# A nanobody against a Spiroplasma cellobiose-specific IIA protein

The surface this nanobody covers is largely helical, mixing hydrophobic and polar side chains on the cellobiose-specific IIA component of a Spiroplasma phosphotransferase system. All structures and effects on binding here are computed, and none is measured.

Target sequence: MNEKIINVSMELIATSGNAKSLGLSAINMAKEGDFEKSKETLKEAKLELNKVHKIHAELISDEAGGEKLDISLLFIHSQDHLTSAIIILDLAEHLINLYSLNN

Starting nanobody: QVQLQESGGGLVQAGGSLRLSCAASGNISANNNMGWYRQAPGKEREFVAAIVDEDITIYADSVKGRFTISRDNAKNTVYLQMNSLKPEDTAVYYCASQGGRYWGQGTQVTVSS

Co-folded model of the target and the binder:
Amino acid sequence: MNEKIINVSMELIATSGNAKSLGLSAINMAKEGDFEKSKETLKEAKLELNKVHKIHAELISDEAGGEKLDISLLFIHSQDHLTSAIIILDLAEHLINLYSLNN
Amino acid sequence: QVQLQESGGGLVQAGGSLRLSCAASGNISANNNMGWYRQAPGKEREFVAAIVDEDITIYADSVKGRFTISRDNAKNTVYLQMNSLKPEDTAVYYCASQGGRYWGQGTQVTVSS
Repeated sequence: MNEKIINVSMELIATSGNAKSLGLSAINMAKEGDFEKSKETLKEAKLELNKVHKIHAELISDEAGGEKLDISLLFIHSQDHLTSAIIILDLAEHLINLYSLNN
Repeated sequence: QVQLQESGGGLVQAGGSLRLSCAASGNISANNNMGWYRQAPGKEREFVAAIVDEDITIYADSVKGRFTISRDNAKNTVYLQMNSLKPEDTAVYYCASQGGRYWGQGTQVTVSS
């Protein structure tokens, strides 16, 4: 297995996991009434997810430049983690808004 | 930031076993994915094993069936059980987190014939 793809896949999984953890923490902060810290933590989560977009842009640029990517099941699995983080952050924003309205 | 500390390296005869440990410390707020890499003298560093999520393990073909990676989440520690060691397993073994964003200092494993 190509070491580059292993390393990229593990970075995508870790970065997506970090974003998800921050998003879940932001929800809990809003549940406890700390809306300012909740919004700041959600912003951190979105910045973490933005690192994934940079990784993807580099991979797309490399492929467009003629590099052949060795797609693996691990890389495909990393995309599942990314999708999960995106969904969780979208839901987190709505849940935080609901907590704010009920205050 | 994450700090990694390896232990368990040493000298062992071919056919023997060693268990490496990698303790993670610092700000470990997410489930970090952990892996082992090794570098023999004069060679490029190569992938050995990784554990992703809580229970998905990945091995290089050269170690499959002989090495087992495991994790103790309560201790933030990853282990590499190395059995049926061969002289070609001789290397400095490095623990890495988040796809190589964080590295340990390495532990020497020497397998004598």

Numbering is sequential along each chain rather than by an antibody scheme. Each design is compared with the reference, the best design up to that point, beginning with the starting nanobody.

## M34Y and V52I

Given M34Y and V52I, the model expects greatly improved binding. In CDR2, V52 rests on target M10, and the larger isoleucine also reaches target L74. Position 34 in CDR1 only grazes M10 with either side chain.

Elsewhere, binder N31 settles against target G17 and the backbone of binder F47 gains a hydrogen bond to target E3, while binder D53 loses its bond to target H81. Fuller hydrophobic packing is a plausible cause, although neither change is tested alone. Both enter the reference.

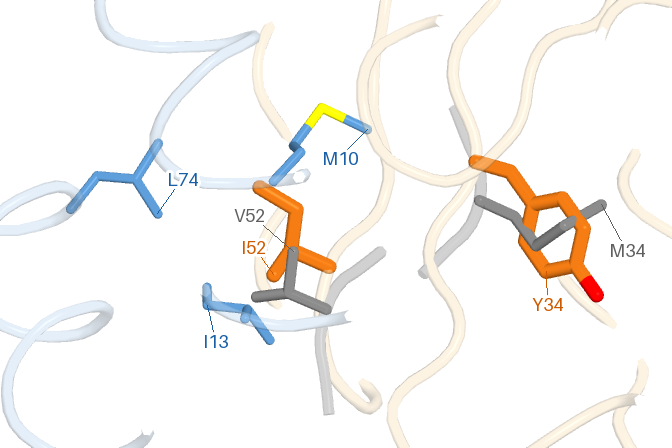
V52I and M34Y near target M10, I13 and L74, with old side chains gray, new ones orange and target residues blue. These views use one predicted model apiece and draw its polar contacts as dashes; the text goes by what most predictions agree on, which may be fewer bonds.

## G35T and I56Y

For G35T and I56Y, the prediction is that binding worsens. Position 35 in CDR1 still only brushes target M10. In CDR2, Y56 keeps no steady contact where isoleucine lightly touched target H77. Binder N31 gains hydrogen bonds to target G17 and S21, but binder I52 leaves target L74, which may cost more. Both changes are dropped.

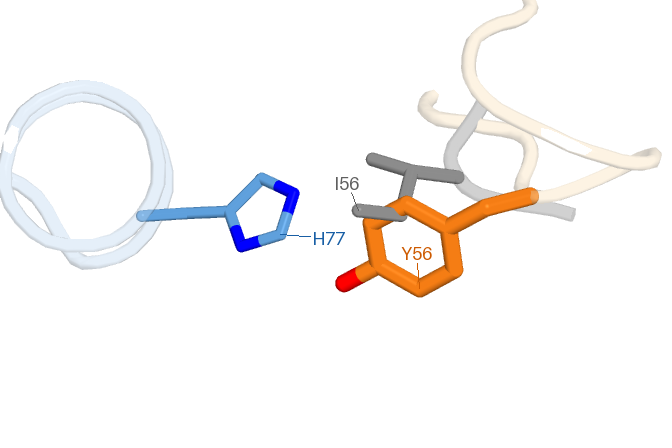
I56Y beside target H77.

## N33I

Introducing N33I sharply lowers predicted affinity. N33 in CDR1 lies against target M10 and hydrogen-bonds to its backbone. Isoleucine packs on M10 and A14 but cannot make that bond, and the nanobody shifts.

Binder S29, N31 and A50 lose their holds on target N18, G17 and M10 respectively, despite new bonds from binder D53 to H81 and Q98 to N18. Asparagine's shape and polarity together seem to position the loop. The reference keeps it.

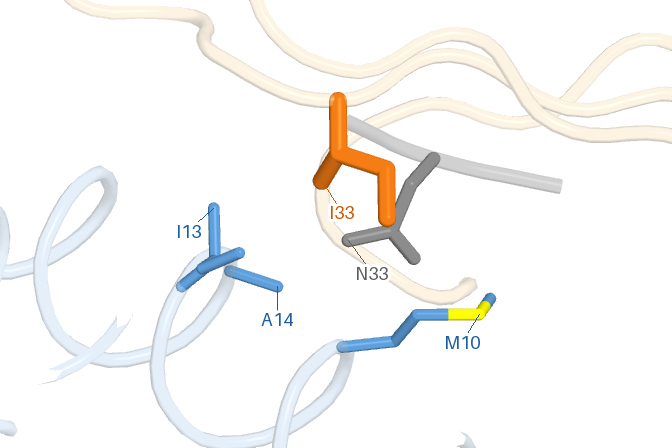
N33I with target M10, I13 and A14.

## Q98N

Variant Q98N has increased predicted affinity. This CDR3 residue packs on target A14 before and after shortening. The differences lie elsewhere: binder N31 gains hydrogen bonds to target N18, S21 and the G17 backbone, while binder R101 loses a salt bridge with target E11. The shorter amide may let CDR1 sit more closely. Q98N joins the reference.

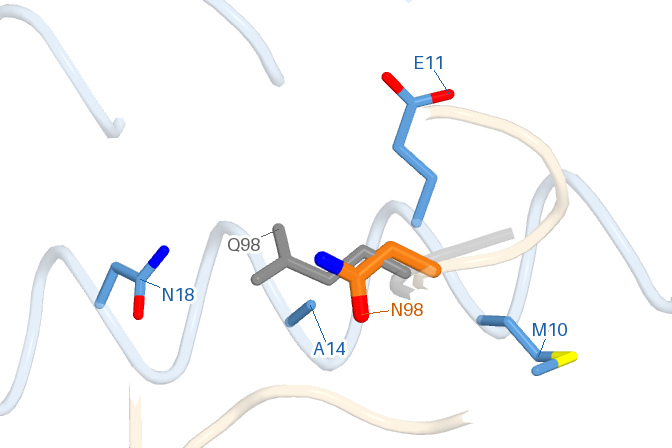
Q98N among target M10, E11, A14 and N18.

## S29L and N33G

Given S29L and N33G, expected binding is greatly diminished. In the reference, these CDR1 residues hydrogen-bond to target N18 and the M10 backbone respectively. Neither new side chain can do so, but the model finds no reliable placement for the variant, so the explanation is tentative. The reference stands.

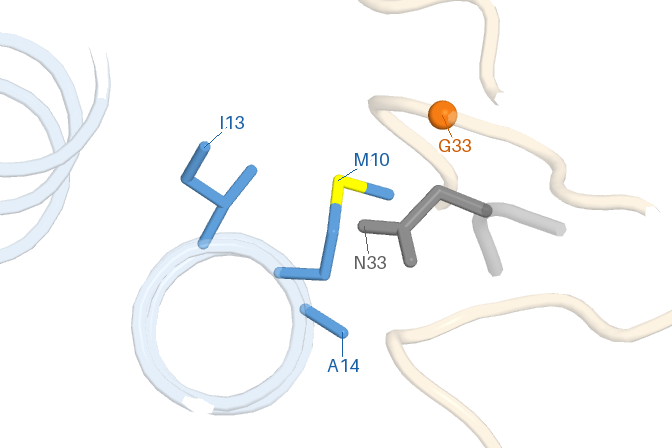
N33G near target M10, I13 and A14.

## D53E and R101G

With D53E and R101G, the prediction is that binding improves. D53 in CDR2 makes only faint contact with target H77 and H81. Glutamate, one carbon longer, hydrogen-bonds to both and packs on target I13. In CDR3, glycine removes a positive charge near target K51 and makes no lasting contact itself.

Binder I52 and I56 give up packing on I13 and H77 respectively. Better reach, reduced repulsion or both could explain the gain. The pair is carried forward.

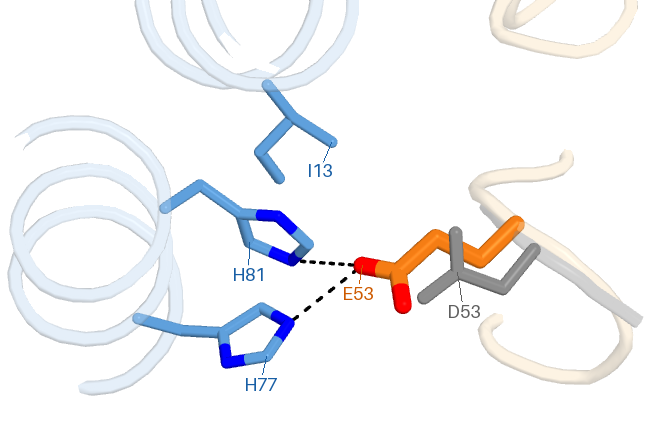
D53E with target I13, H77 and H81.

## N33T and A50V

Introducing N33T and A50V greatly lowers modelled affinity. Threonine preserves both the packing on target M10 and the bond to its backbone. Valine, in CDR2, adds target I6 to alanine's contact with M10.

However, binder I58 loses I6, and binder I52 replaces E53 against target I13. Branched side chains may crowd this area, though the contacts do not clearly explain so large a drop. Neither change is kept.

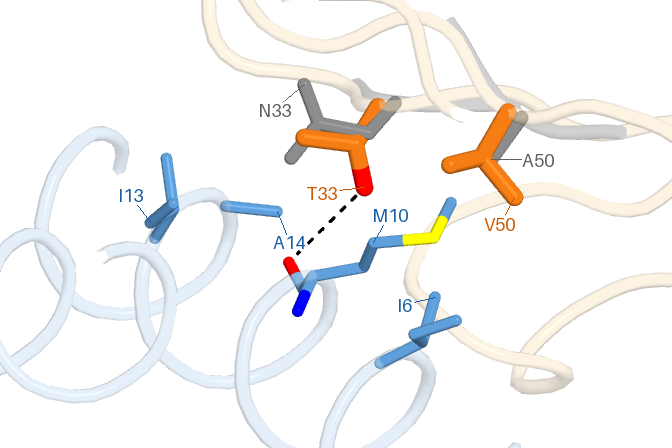
N33T and A50V with target I6, M10, I13 and A14.

## S29D and G99M

Variant S29D with G99M has much lower predicted affinity, and its position on the target is uncertain. Aspartate puts a charge where serine bonds to target N18. Methionine adds bulk in CDR3 where glycine skims target N7 and M10. Either could disturb the fit, and the reference is unchanged.

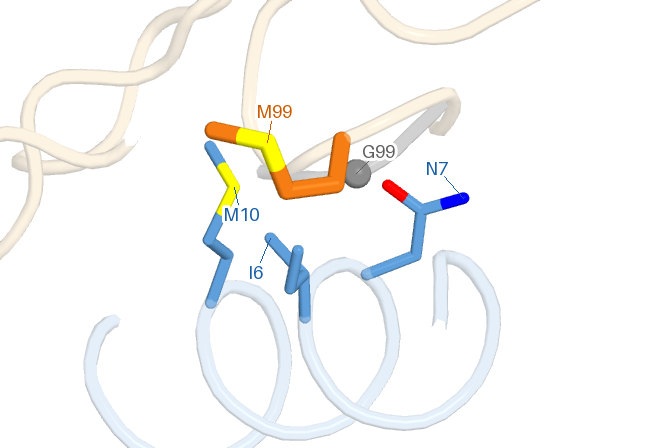
G99M, overlaid on the earlier design's pose, near target I6, N7 and M10.

## N33V and I58W

Given N33V and I58W, the model expects much weaker binding. Valine touches target M10 without bonding to its backbone. In CDR2, tryptophan trades isoleucine's contact with target I6 for M1, S72 and L74.

Binder I52 moves off M10 and onto I13, and binder E53 loses both I13 and its bond to H77. The ring's wider reach apparently fails to offset these central losses. Both changes are discarded.

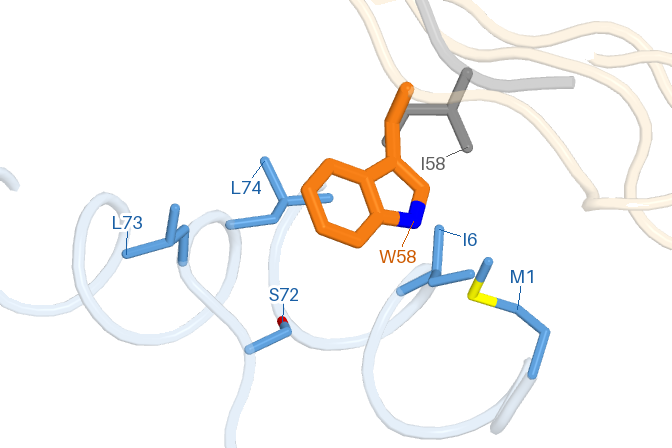
I58W with target M1, I6, S72, L73 and L74.

## S29Y

For S29Y alone, predicted binding worsens markedly. Tyrosine leans on target N18 in place of serine's hydrogen bond. Although both carry a hydroxyl, this site seems to need one close to the binder's backbone. S29 stays.

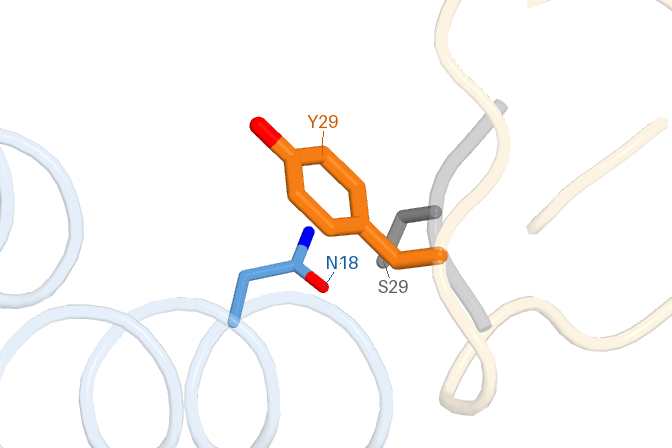
S29Y beside target N18.

## S29N and N31T

Introducing S29N and N31T lowers predicted affinity. N29 is polar but scarcely meets target N18. T31 keeps the packing on target G17, yet loses asparagine's contact with N18 and its hydrogen bonds to N18, S21 and the G17 backbone. Polarity evidently needs the matching length and geometry here. The reference remains as it is.

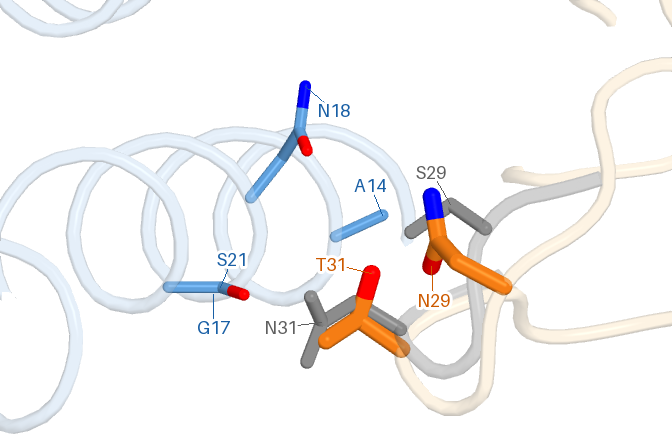
N31T and S29N with target A14, G17, N18 and S21.

## N33S and G35Y

Variant N33S with G35Y has greatly decreased predicted affinity, and the model cannot place it with confidence. Serine shortens the side chain that grips target M10, while tyrosine adds a ring where glycine has no steady target contact. Lost anchoring and crowding are both possible. Neither change is retained.

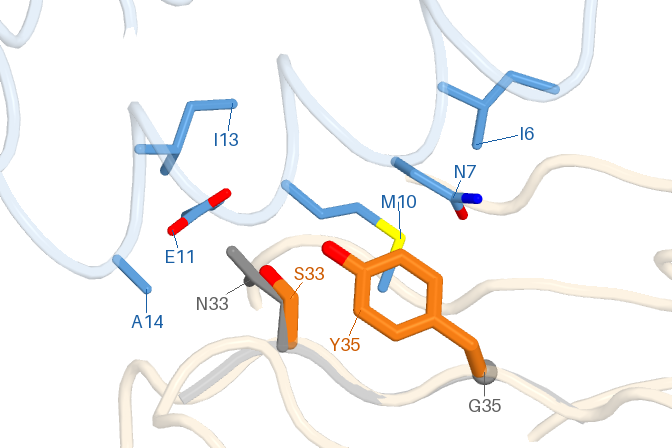
N33S and G35Y, overlaid on the earlier design's pose, near target I6, N7, M10, E11, I13 and A14.

## G35I and N98I

Given G35I and N98I, expected binding is much diminished. Branched hydrophobic groups replace a glycine with no lasting target contact and the amide resting on target A14. They may not fit, but there is no dependable pose to show it. The reference holds.

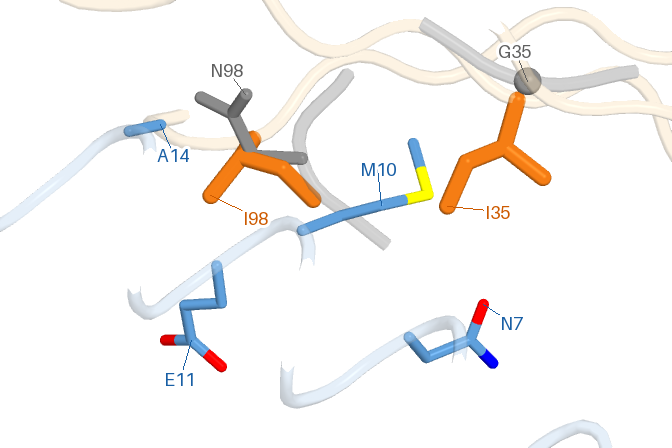
N98I and G35I, overlaid on the earlier design's pose, near target N7, M10, E11 and A14.

## N31I and I52A

With N31I and I52A, the prediction is that binding worsens severely, and no convincing arrangement emerges. Isoleucine cannot supply N31's bonds to target G17, N18 and S21, and alanine is probably too short to span target M10 and L74. Their separate costs are unknown, and both are dropped.

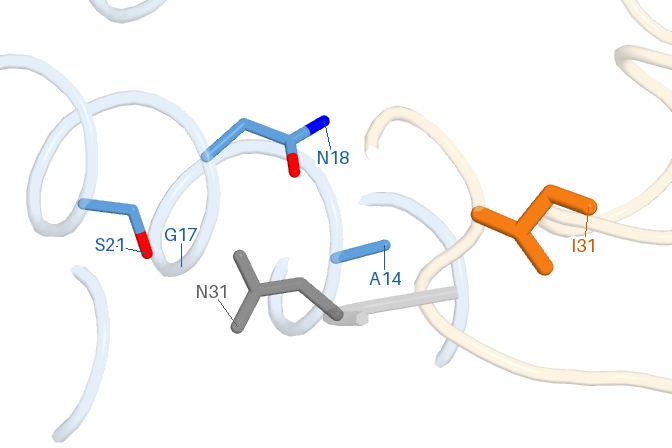
N31I, overlaid on the earlier design's pose, near target A14, G17, N18 and S21.

## S29D

Introducing S29D by itself greatly lowers predicted affinity and leaves the pose unresolved. It therefore does not need G99M to cause a large loss. Like the other replacements here, aspartate is larger than serine and probably cannot reproduce its bond to target N18. The reference keeps serine.

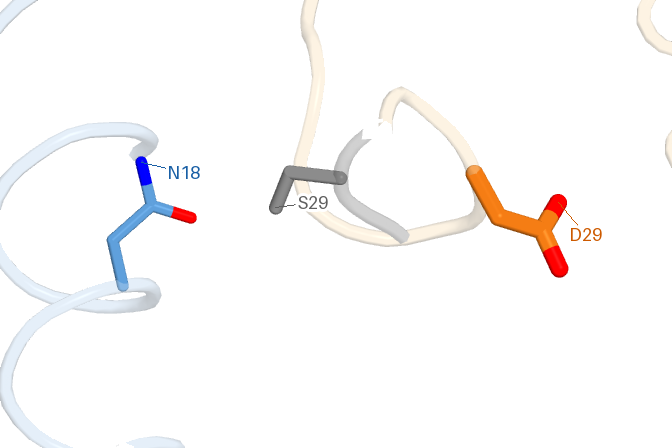
S29D, overlaid on the earlier design's pose, beside target N18.

## S29Y and G99S

Variant S29Y with G99S has far lower predicted affinity and no trustworthy pose. Tyrosine again replaces the serine bonded to target N18, while S99 adds a small side chain near target N7 and M10. Since S29Y alone is costly, little can be inferred about G99S. Neither is adopted.

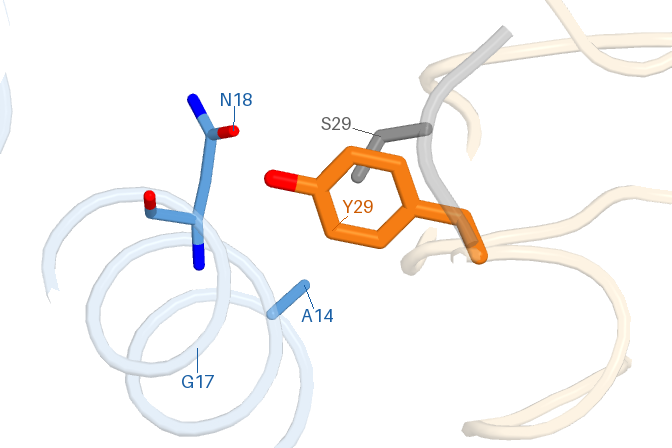
S29Y near target A14, G17 and N18.

## The resulting design

The best design carries M34Y, V52I, D53E, Q98N and R101G. It is predicted to bind far better than the starting nanobody, with moderate confidence in the modelled interface.

Final sequence: QVQLQESGGGLVQAGGSLRLSCAASGNISANNNYGWYRQAPGKEREFVAAIIEEDITIYADSVKGRFTISRDNAKNTVYLQMNSLKPEDTAVYYCASNGGGYWGQGTQVTVSS

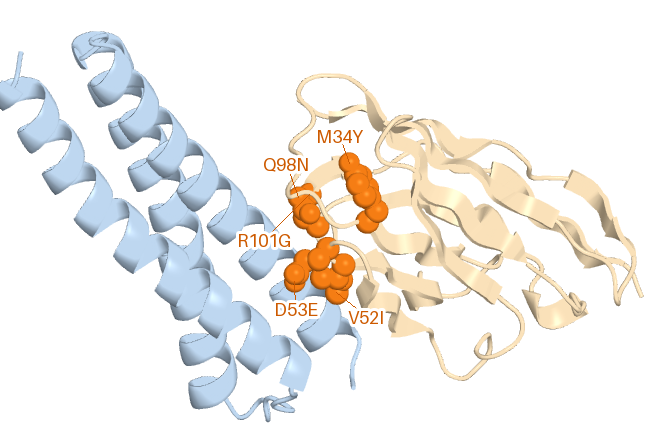
The whole final complex, with the target pale blue, the binder pale orange and side chains that differ from the start as orange spheres.

## What this target wants

The predictions favor compact hydrophobic side chains on the target's I6, M10 and L74 patch, supplied by binder A50, I52 and I58. Framework residues extend the interface, with F47 against target E3 and I6, and Y37 bonding to target N7.

Around that patch, they favor polar side chains of particular lengths: serine at binder 29 for target N18, asparagine at 31 for G17, N18 and S21, and asparagine at 33 for the M10 backbone. Asparagine is preferred to glutamine at binder 98, over target A14. Glutamate at binder 53 reaches target H77 and H81, though its predicted benefit is seen only alongside removal of the R101 charge near target K51.

Above all, the predictions argue against replacing binder S29 or N33. Replacing N31 or adding bulk at binder 35, 50, 56, 58 or 99 also accompanies weaker modelled binding, but only in paired changes, so those cautions are less certain.